Side-chain swaps in a minibinder against a DUF222 protein

The starting design was a helical minibinder of 92 residues that laid its first and fourth helices against a DUF222 domain-containing protein from Actinomycetota. Every structure and binding verdict here came from computation, with nothing measured.

Target, possibly one domain of the protein: MREQDPRVPPEVEEYLVSINAGAGALGGAIGASVGGAAPATGGHGGARGGARGARWVRTVVEERAEGSPGGRDDVLRRVAAAFPQARRLDSLDDLVRLAVPIGRTGLQHIVVDLVLRPAAGATAAPATEVRLRAYGKEGLFSRKPTAATVDKVLAAATG

Starting binder: DQTKKDAIKLILVFLQIVDVLEAPNFDEKKLLALEDQALAIGKANPALEPYVQRAKRDIKRAIADPTPANREDQAYLIFKIAQDVSDEIKNQ

Computed backbone of the complex, before any changes:
């Protein structure tokens, strides 16, 4: 039985597996000798089939919350402007789900869920409580790209 | 930052162990040689010793029942240890 963070929705896990399977099952997890060397999970099994190796990689979850000026649409406009290559995935009720391509190639994606609600006590000017949850599969030697991405989305959202 | 350098070496050793466990032709001698490398790292760096001892137990289980299915189960557990070591050094 393989452990998975219960905060990761199954559909997000499958999206991340699919994207990372196409990128060689995170073969770059061992950056140092990847140019012609053994991949992170080996050539025989871990990276074999792509999707299987991607499922072995733990999905990192990062959460942030902050109040921001403006209404829901103002927040979404700021985020869209900052991340023009982000793709809106299927929305579930009051949730906006984005796939954010990262890096020079855009082959790695971070999924960010935005829950946007009117801020408590906001009577004179619109304000939004921004709650973010980001999900990413990270290489063993990466510099925490899930945290970096959610921080950038938060900064864009809060203006 | 000798602990970070030793942790990177240990991760690479664990990934080689995963490759051996998943190889179609199971090479037990190579597995034991890689285990010795991991043990040496844990001996030299006590912060990493618990990770090495977890891996030693998984390796023992793989040798005791070297079917492809069991070797894959143990390879997964050792990959998880590599992820735990990676998380340790990322949070420093």
């Amino acid at each position: 039985m393989r452990e998975q963070d219960p905060r990761v929705p199954p559909e997000v896990e499958e999206y991340l597996v699919s994207i990372n399977a196409g990128a060689g099952a995170l073969g770059g997890a061992i950056g140092a000798s990847v140019g012609g060397a053994a991949p992170a999970t080996g050539g025989h099994g871990g990276a074999r089939g792509g999707a299987r190796g991607a499922r072995w990689v733990r999905t990192v979850v990062e959460e942030r919350a902050e109040g921001s000026p403006g209404g829901r649409d103002d927040v979404l406009r700021r985020v869209a402007a900052a991340f023009p290559q982000a793709r809106r995935l299927d929305s579930l009720d009051d949730l906006v789900r984005l796939a954010v391509p990262i890096g020079r190639t855009g082959l790695q994606h971070i999924v960010v869920d935005l829950v946007l609600r009117p801020a408590a006590g906001a009577t004179a000017a619109p304000a939004t409580e921004v709650r973010l949850r980001a999900y990413g599969k990270e290489g063993l030697f990466s510099r925490k790209p899930t945290a970096a991405t959610v921080d950038k989305v938060l900064a864009a959202a809060t203006g | 930052d000798q602990t970070k350098k030793d942790a990177i070496k240990l991760i690479l050793v664990f990934l080689q162990i995963v490759d051996v466990l998943e190889a179609p032709n199971f090479d037990e001698k190579k597995l034991l040689a890689l285990e010795d490398q991991a043990l040496a790292i844990g001996k030299a760096n006590p912060a990493l010793e618990p990770y090495v001892q977890r891996a030693k137990r998984d390796i023992k289980r793989a040798i005791a029942d070297p079917t492809p299915a069991n070797r894959e189960d143990q390879a997964y557990l050792i990959f998880k240890i590599a992820q735990d070591v990676s998380d340790e050094i990322k949070n420093q």

On helix 1, Ile8, Ile11, Leu12 and Leu15 covered a hydrophobic patch around target Leu140 and Phe141. On helix 4, Ala75, Tyr76 and Phe79 gathered around target Trp56, while Gln83 and Ser86 hydrogen-bonded to the target backbone. Binder Glu22 and Glu72 paired with target Arg52, Asp84 and Asp87 with target Arg58, and Lys90 with target Glu138. Each candidate was made from, and compared with, the best design so far, called the parent.

1. Leu15Phe, in helix 1, was predicted to destabilize the complex and was dropped. Leucine had rested on target Ile30 and Leu140, whereas phenylalanine met Val34. Binder Gln83 and Ser86 also lost interactions with target Leu140, suggesting that the larger ring disturbed the fit of neighboring side chains.

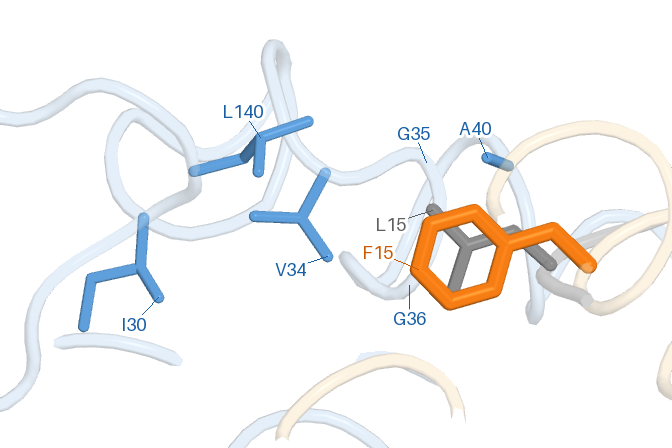
Leu15Phe near target Ile30, Val34 and Leu140, with the old side chain gray, the new one orange and target residues blue. The close-ups each come from a single predicted structure, whose polar contacts are dashed; the description keeps to bonds found in a majority of the models.

2. Lys80Asn, in helix 4, was predicted to stabilize the complex, and this candidate became the parent. Lysine had only grazed target Arg58, and asparagine was similarly peripheral to target Arg2, Trp56 and Arg58. No firm new contact explained the gain, though removing a positive charge near arginines may have eased repulsion.

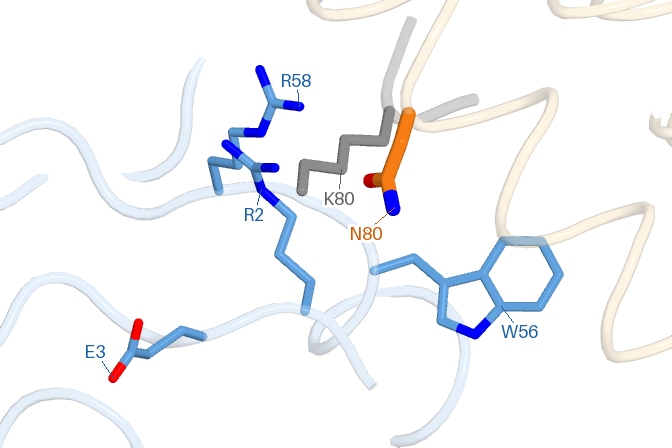
Lys80Asn beside target Arg2, Trp56 and Arg58.

3. Gln16Asp left predicted stability essentially unchanged, so the parent stayed. This helix 1 glutamine had leaned on target Ala40, while the shorter aspartate just brushed target His44. The alanine contact apparently counted for little.

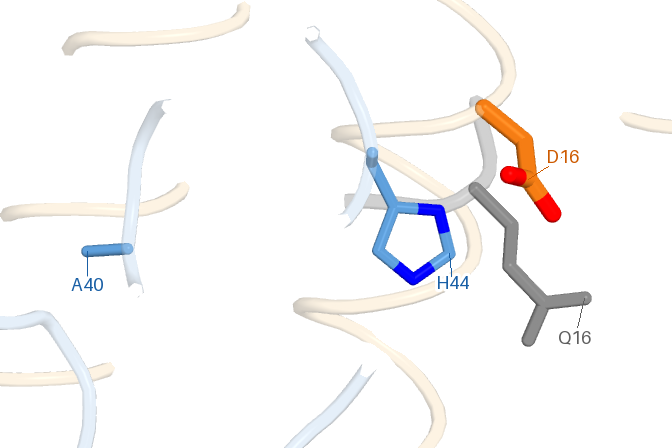
Gln16Asp with target Ala40 and His44.

4. Together, Leu12Pro, Asp19Arg, Ala23Gln and Gln83Leu were predicted to destabilize the complex severely. No reliable pose emerged, leaving only the parent's contacts to reason from. Proline could have distorted helix 1 where Leu12 met target Phe141, and Asp19Arg reversed a charge paired with target Arg48. Leucine also could not supply Gln83's hydrogen bonds to the backbone of target Trp56 and Arg58. Any of these might have contributed.

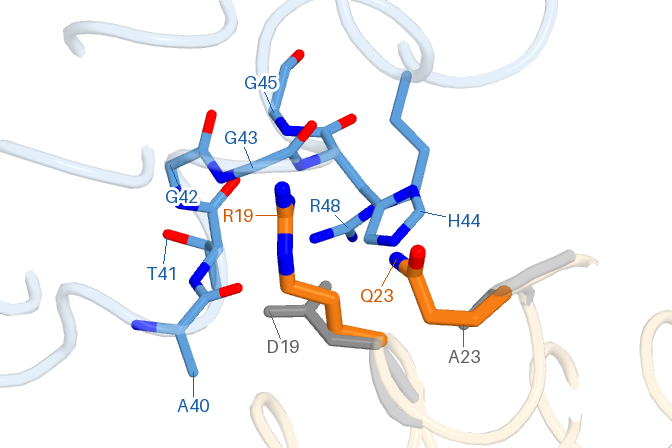
Asp19Arg and Ala23Gln, overlaid on the parent's pose, near target His44 and Arg48.

5. Tyr76Phe made no appreciable difference to predicted stability and was not kept. Both rings lay against target Met1 and Trp56, with phenylalanine also reaching Arg2. The hydroxyl therefore seemed dispensable at this helix 4 position.

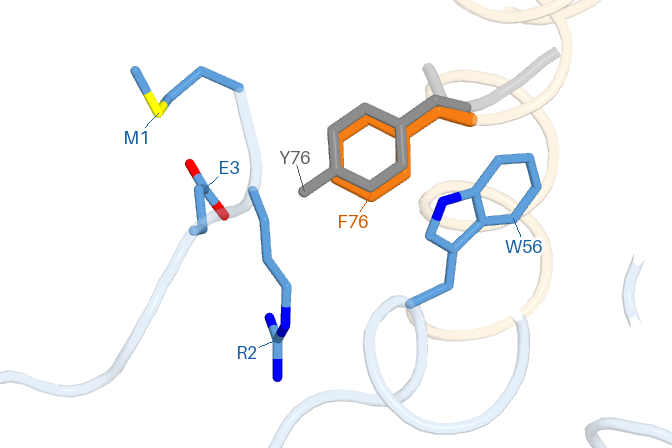
Tyr76Phe among target Met1, Arg2 and Trp56.

6. A large destabilization was predicted for Leu15Glu, Val18Phe, Glu22Trp and Ala23Gly, in helix 1 and the following loop. The binder could not be placed with confidence. Putting a charge where Leu15 had touched target Leu140 was plausibly costly, and two bulky rings may have crowded target Trp56, which Glu22 had lain against.

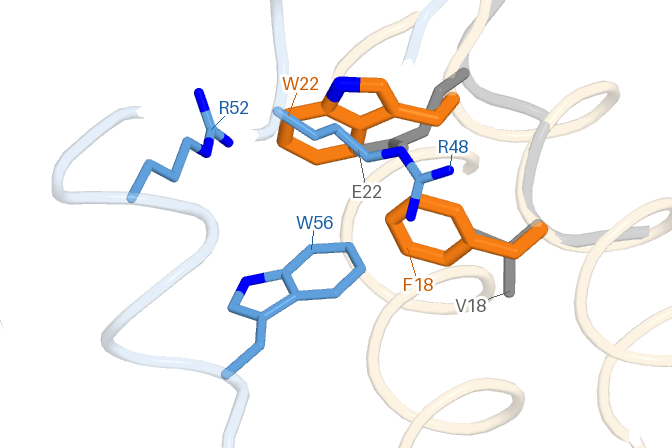
Glu22Trp and Val18Phe, superimposed on the parent's pose, with target Arg48, Arg52 and Trp56.

7. With Glu72Asp, in helix 4, the complex was predicted to be about as stable as before, and the parent was retained. The shorter acid still formed a salt bridge with target Arg52, suggesting some latitude in side-chain length.

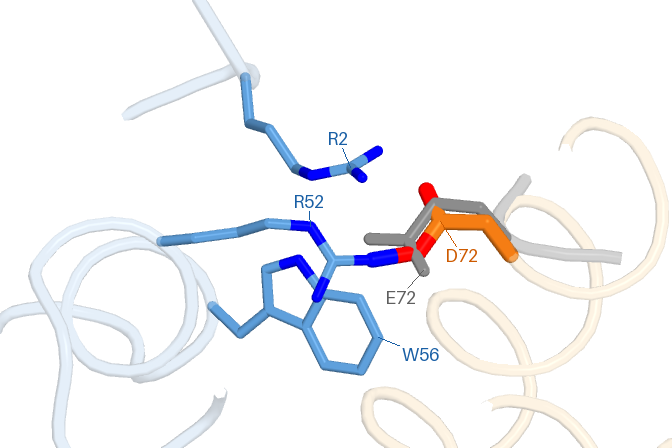
Glu72Asp near target Arg2, Arg52 and Trp56.

8. Glu22Gln, Asn80Lys, Lys90Val and Asn91Asp were jointly predicted to destabilize the complex greatly. Binder Lys90 had paired with target Glu138 and hydrogen-bonded to Ser142 and the Gly139 backbone in that loop; valine offered only packing against target Phe141. Asp91 lacked the former hydrogen bond to target Lys144. Although Gln22 found target Arg55, the binder shifted and its Gln83 lost its backbone bonds. These polar losses probably mattered, as may undoing the earlier swap at position 80.

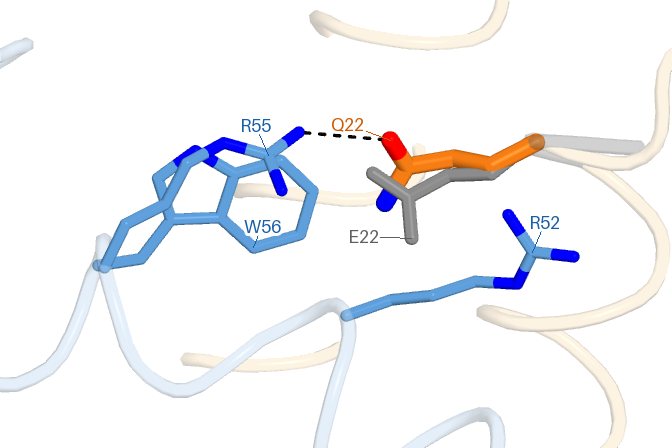
Glu22Gln with target Arg52, Arg55 and Trp56, the parent overlaid on the candidate's pose.

9. The candidate carrying Glu22Lys, Glu72Met, Tyr76Val and Lys90Trp was predicted to form a far less stable complex. It gave no trustworthy pose. The swaps removed the charges that had paired with target Arg52 and Glu138, along with a ring beside target Trp56, so several parts of the interface may have suffered at once.

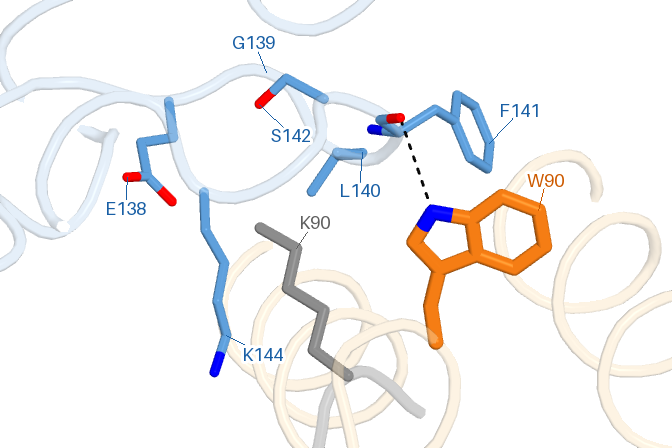
Lys90Trp by target Glu138, Ser142 and Lys144.

10. Lys4Glu, Ile8Asn, Leu77Lys and Glu88Phe were predicted to stabilize the complex, and all four passed into the new parent. In helix 1, Asn8 sat against target Phe141 as isoleucine had. In helix 4, Lys77 gave up leucine's contact with target Met1. Binder positions 4 and 88 had no persistent target partner before or after. The contacts did not explain the gain, and no single swap could be credited.

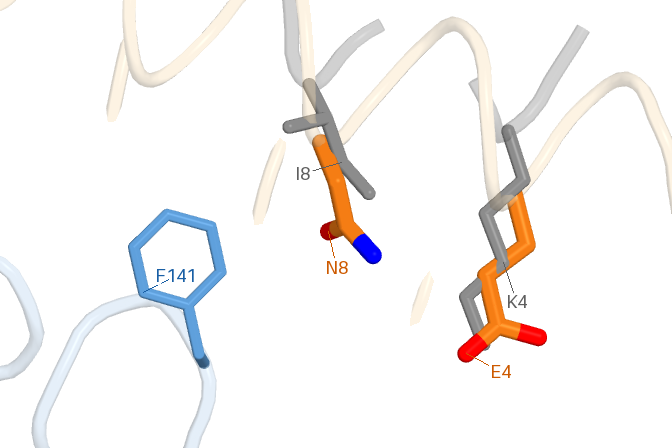
Ile8Asn and Lys4Glu with target Phe141.

11. Combining Asp19Glu, Glu22Ser, Tyr76Pro and Ser86Arg was predicted to destabilize the complex. Ser22 could not keep the salt bridge to target Arg52, and Arg86 touched target Leu140 without serine's backbone hydrogen bond. Pro76 still met target Trp56 but may have strained helix 4. The pose moved, and binder Lys90 and Asn91 lost their hydrogen bonds to the target.

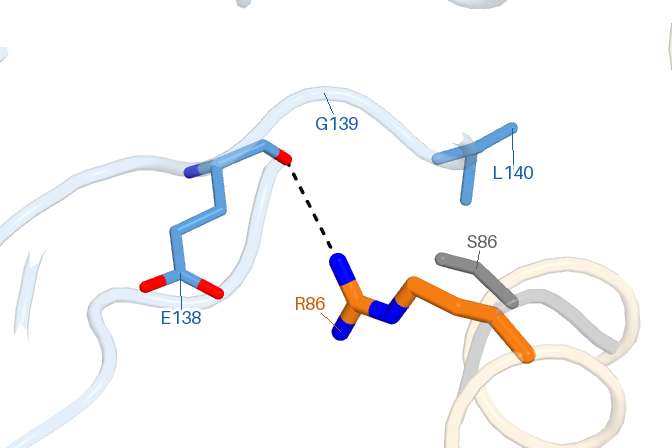
Ser86Arg beside target Glu138, Gly139 and Leu140.

12. Leu12Arg was predicted to be roughly neutral for stability and was not adopted. Arginine lay against target Phe141 as leucine had, perhaps because its long aliphatic stem could stand in for a hydrophobic residue on this part of helix 1.

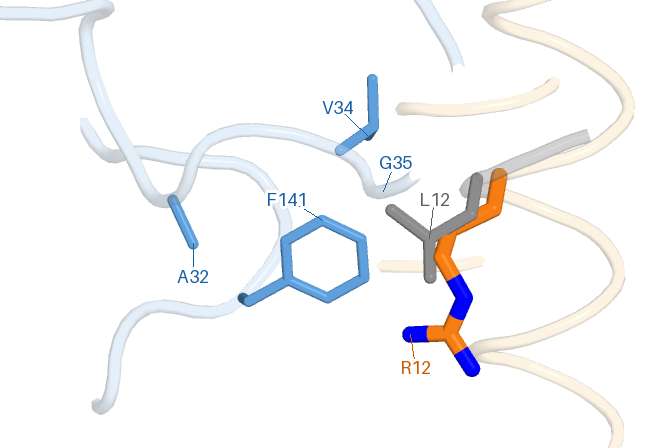
Leu12Arg near target Val34 and Phe141.

13. Destabilization was predicted for Leu15Phe, Val18Met, Asp19Ser and Ala23Leu. Some packing was added: Phe15 reached target Phe141 as well as Leu140, and Met18 settled against target Trp56. However, binder Glu22 lost its salt bridge to target Arg52, and Ala75 came off target Trp56. The extra bulk may have displaced more useful interactions than it supplied.

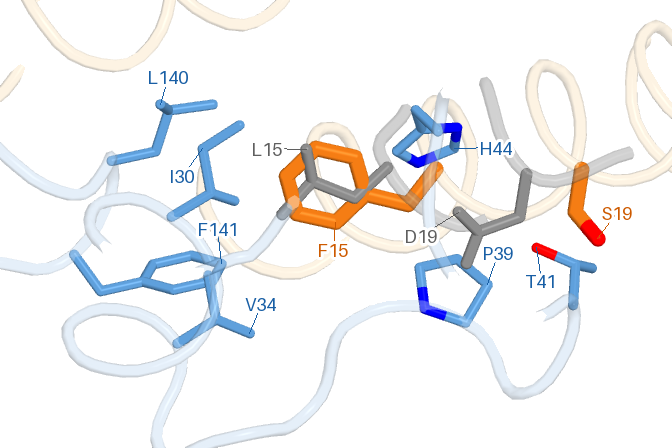
Leu15Phe and Asp19Ser with target Val34, Leu140 and Phe141.

14. Asp19Ile, Lys30Arg, Glu72Asn and Ala75Trp were predicted to destabilize the complex sharply, with no dependable pose to inspect. Asn72 lacked the charge that had paired with target Arg52, and tryptophan may not have fitted where little Ala75 met target Trp56. Binder Asp19 and Lys30, the latter in helix 2, had made little or no target contact.

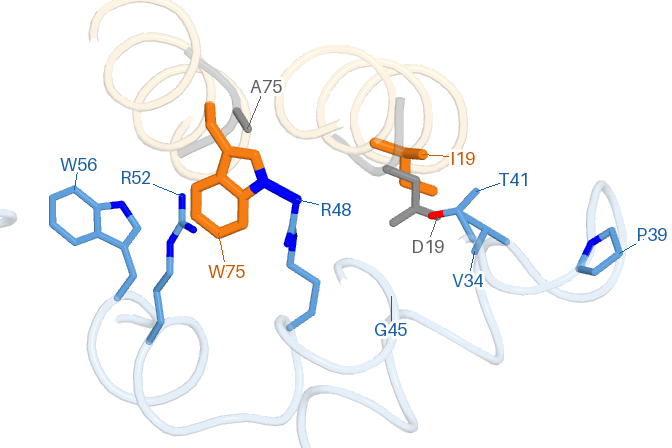
Asp19Ile and Ala75Trp near target Val34, Arg52 and Trp56.

15. For Glu72Gln, Tyr76Phe, Phe79Ile and Lys90Arg, all in helix 4, the prediction was a major loss of stability. The binder's placement was uncertain. Tyr76Phe alone had been tolerated in an earlier parent, so suspicion fell on the lost charge opposite target Arg52, the missing ring against target Trp56 and Val57, and the altered partner for target Glu138.

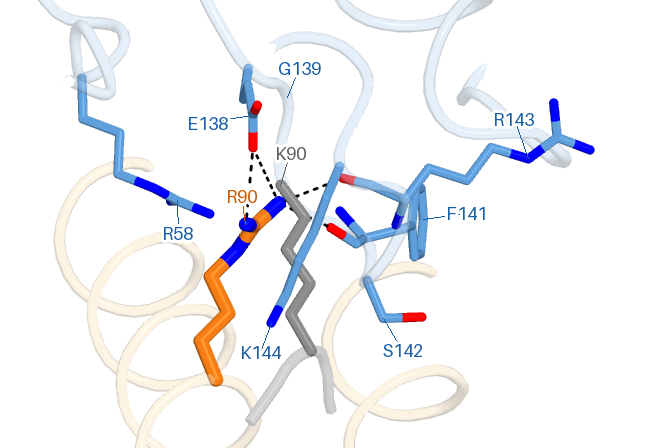
Lys90Arg among target Glu138, Gly139, Ser142 and Lys144.

16. Asn25Lys was predicted neither to stabilize nor to destabilize the complex noticeably, and the parent stood. In the loop after helix 1, neither side chain made lasting contact with the target.

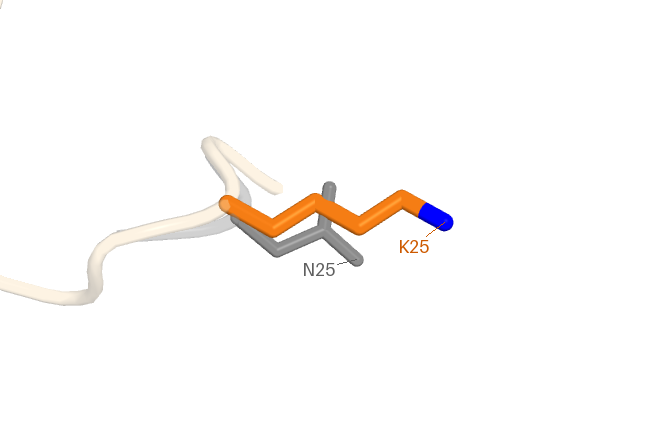
Asn25Lys, with the parent overlaid on the candidate's pose and no target residue near enough to draw.

17. Glu22Ser, Tyr76Phe, Phe79Thr and Lys90Arg together were predicted to destabilize the complex. Ser22 gave up target Arg52 and Trp56, while Thr79 kept target Trp56 but lost Val57. Arg90 preserved the salt bridge to target Glu138 and the bond to Ser142, though not the one to the Gly139 backbone. Phe76 kept tyrosine's partners, so the cost probably lay among the other three swaps.

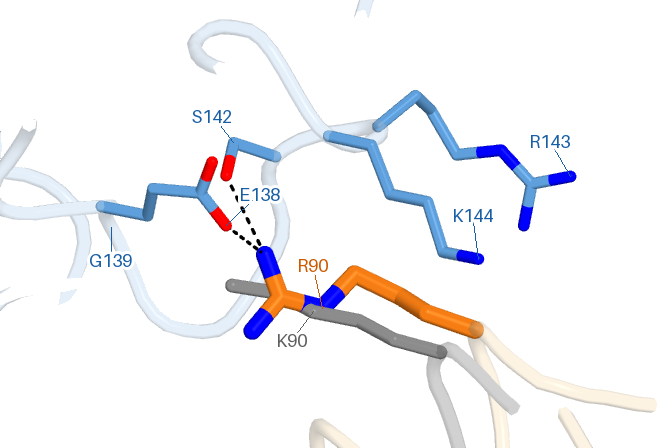
Lys90Arg beside target Glu138, Gly139 and Ser142.

The best design was candidate 10, carrying Lys4Glu, Ile8Asn, Leu77Lys and Glu88Phe on top of Lys80Asn. Its interface was modelled with confidence, and its complex was predicted to be far more stable than the starting one.

Final binder: DQTEKDANKLILVFLQIVDVLEAPNFDEKKLLALEDQALAIGKANPALEPYVQRAKRDIKRAIADPTPANREDQAYKIFNIAQDVSDFIKNQ

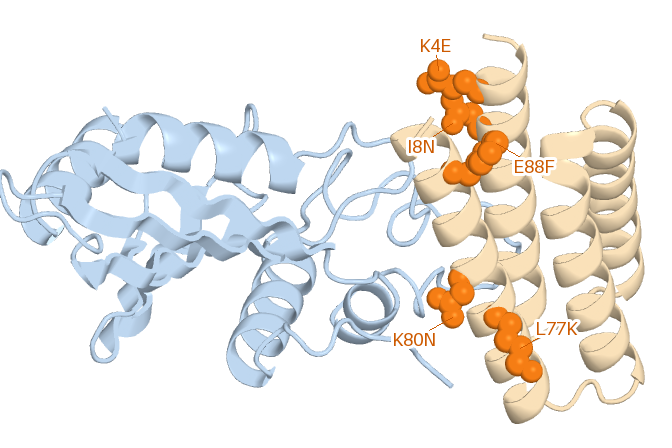
The whole final complex, with the target pale blue, the binder pale orange and side chains that differ from the start as orange spheres.

For this target, the predictions favored two hydrophobic patches flanked by matched charges. Target Leu140 and Phe141 suited aliphatic residues at binder positions 11 and 15, while target Trp56 suited a small residue at 75 and aromatic rings at 76 and 79. Around these, the favored binder kept acids at 22 and 72 for target Arg52, acids at 84 and 87 for target Arg58, and neutral asparagine in place of lysine at 80. Its Gln83, Ser86, Lys90 and Asn91 supplied hydrogen bonds, with Lys90 also pairing with target Glu138.

Binder positions 12, 16 and 25 each tolerated a swap, as did 72 and 76 when their chemistry was conserved. The predictions disfavored phenylalanine at 15, and also combinations that put proline in a contact helix, added bulk beside target Trp56, or replaced binder Asp19, Glu22, Phe79, Gln83 or Lys90. Those grouped swaps left each residue's share uncertain, and the case for positions 11, 84 and 87 rested on modelled contacts alone.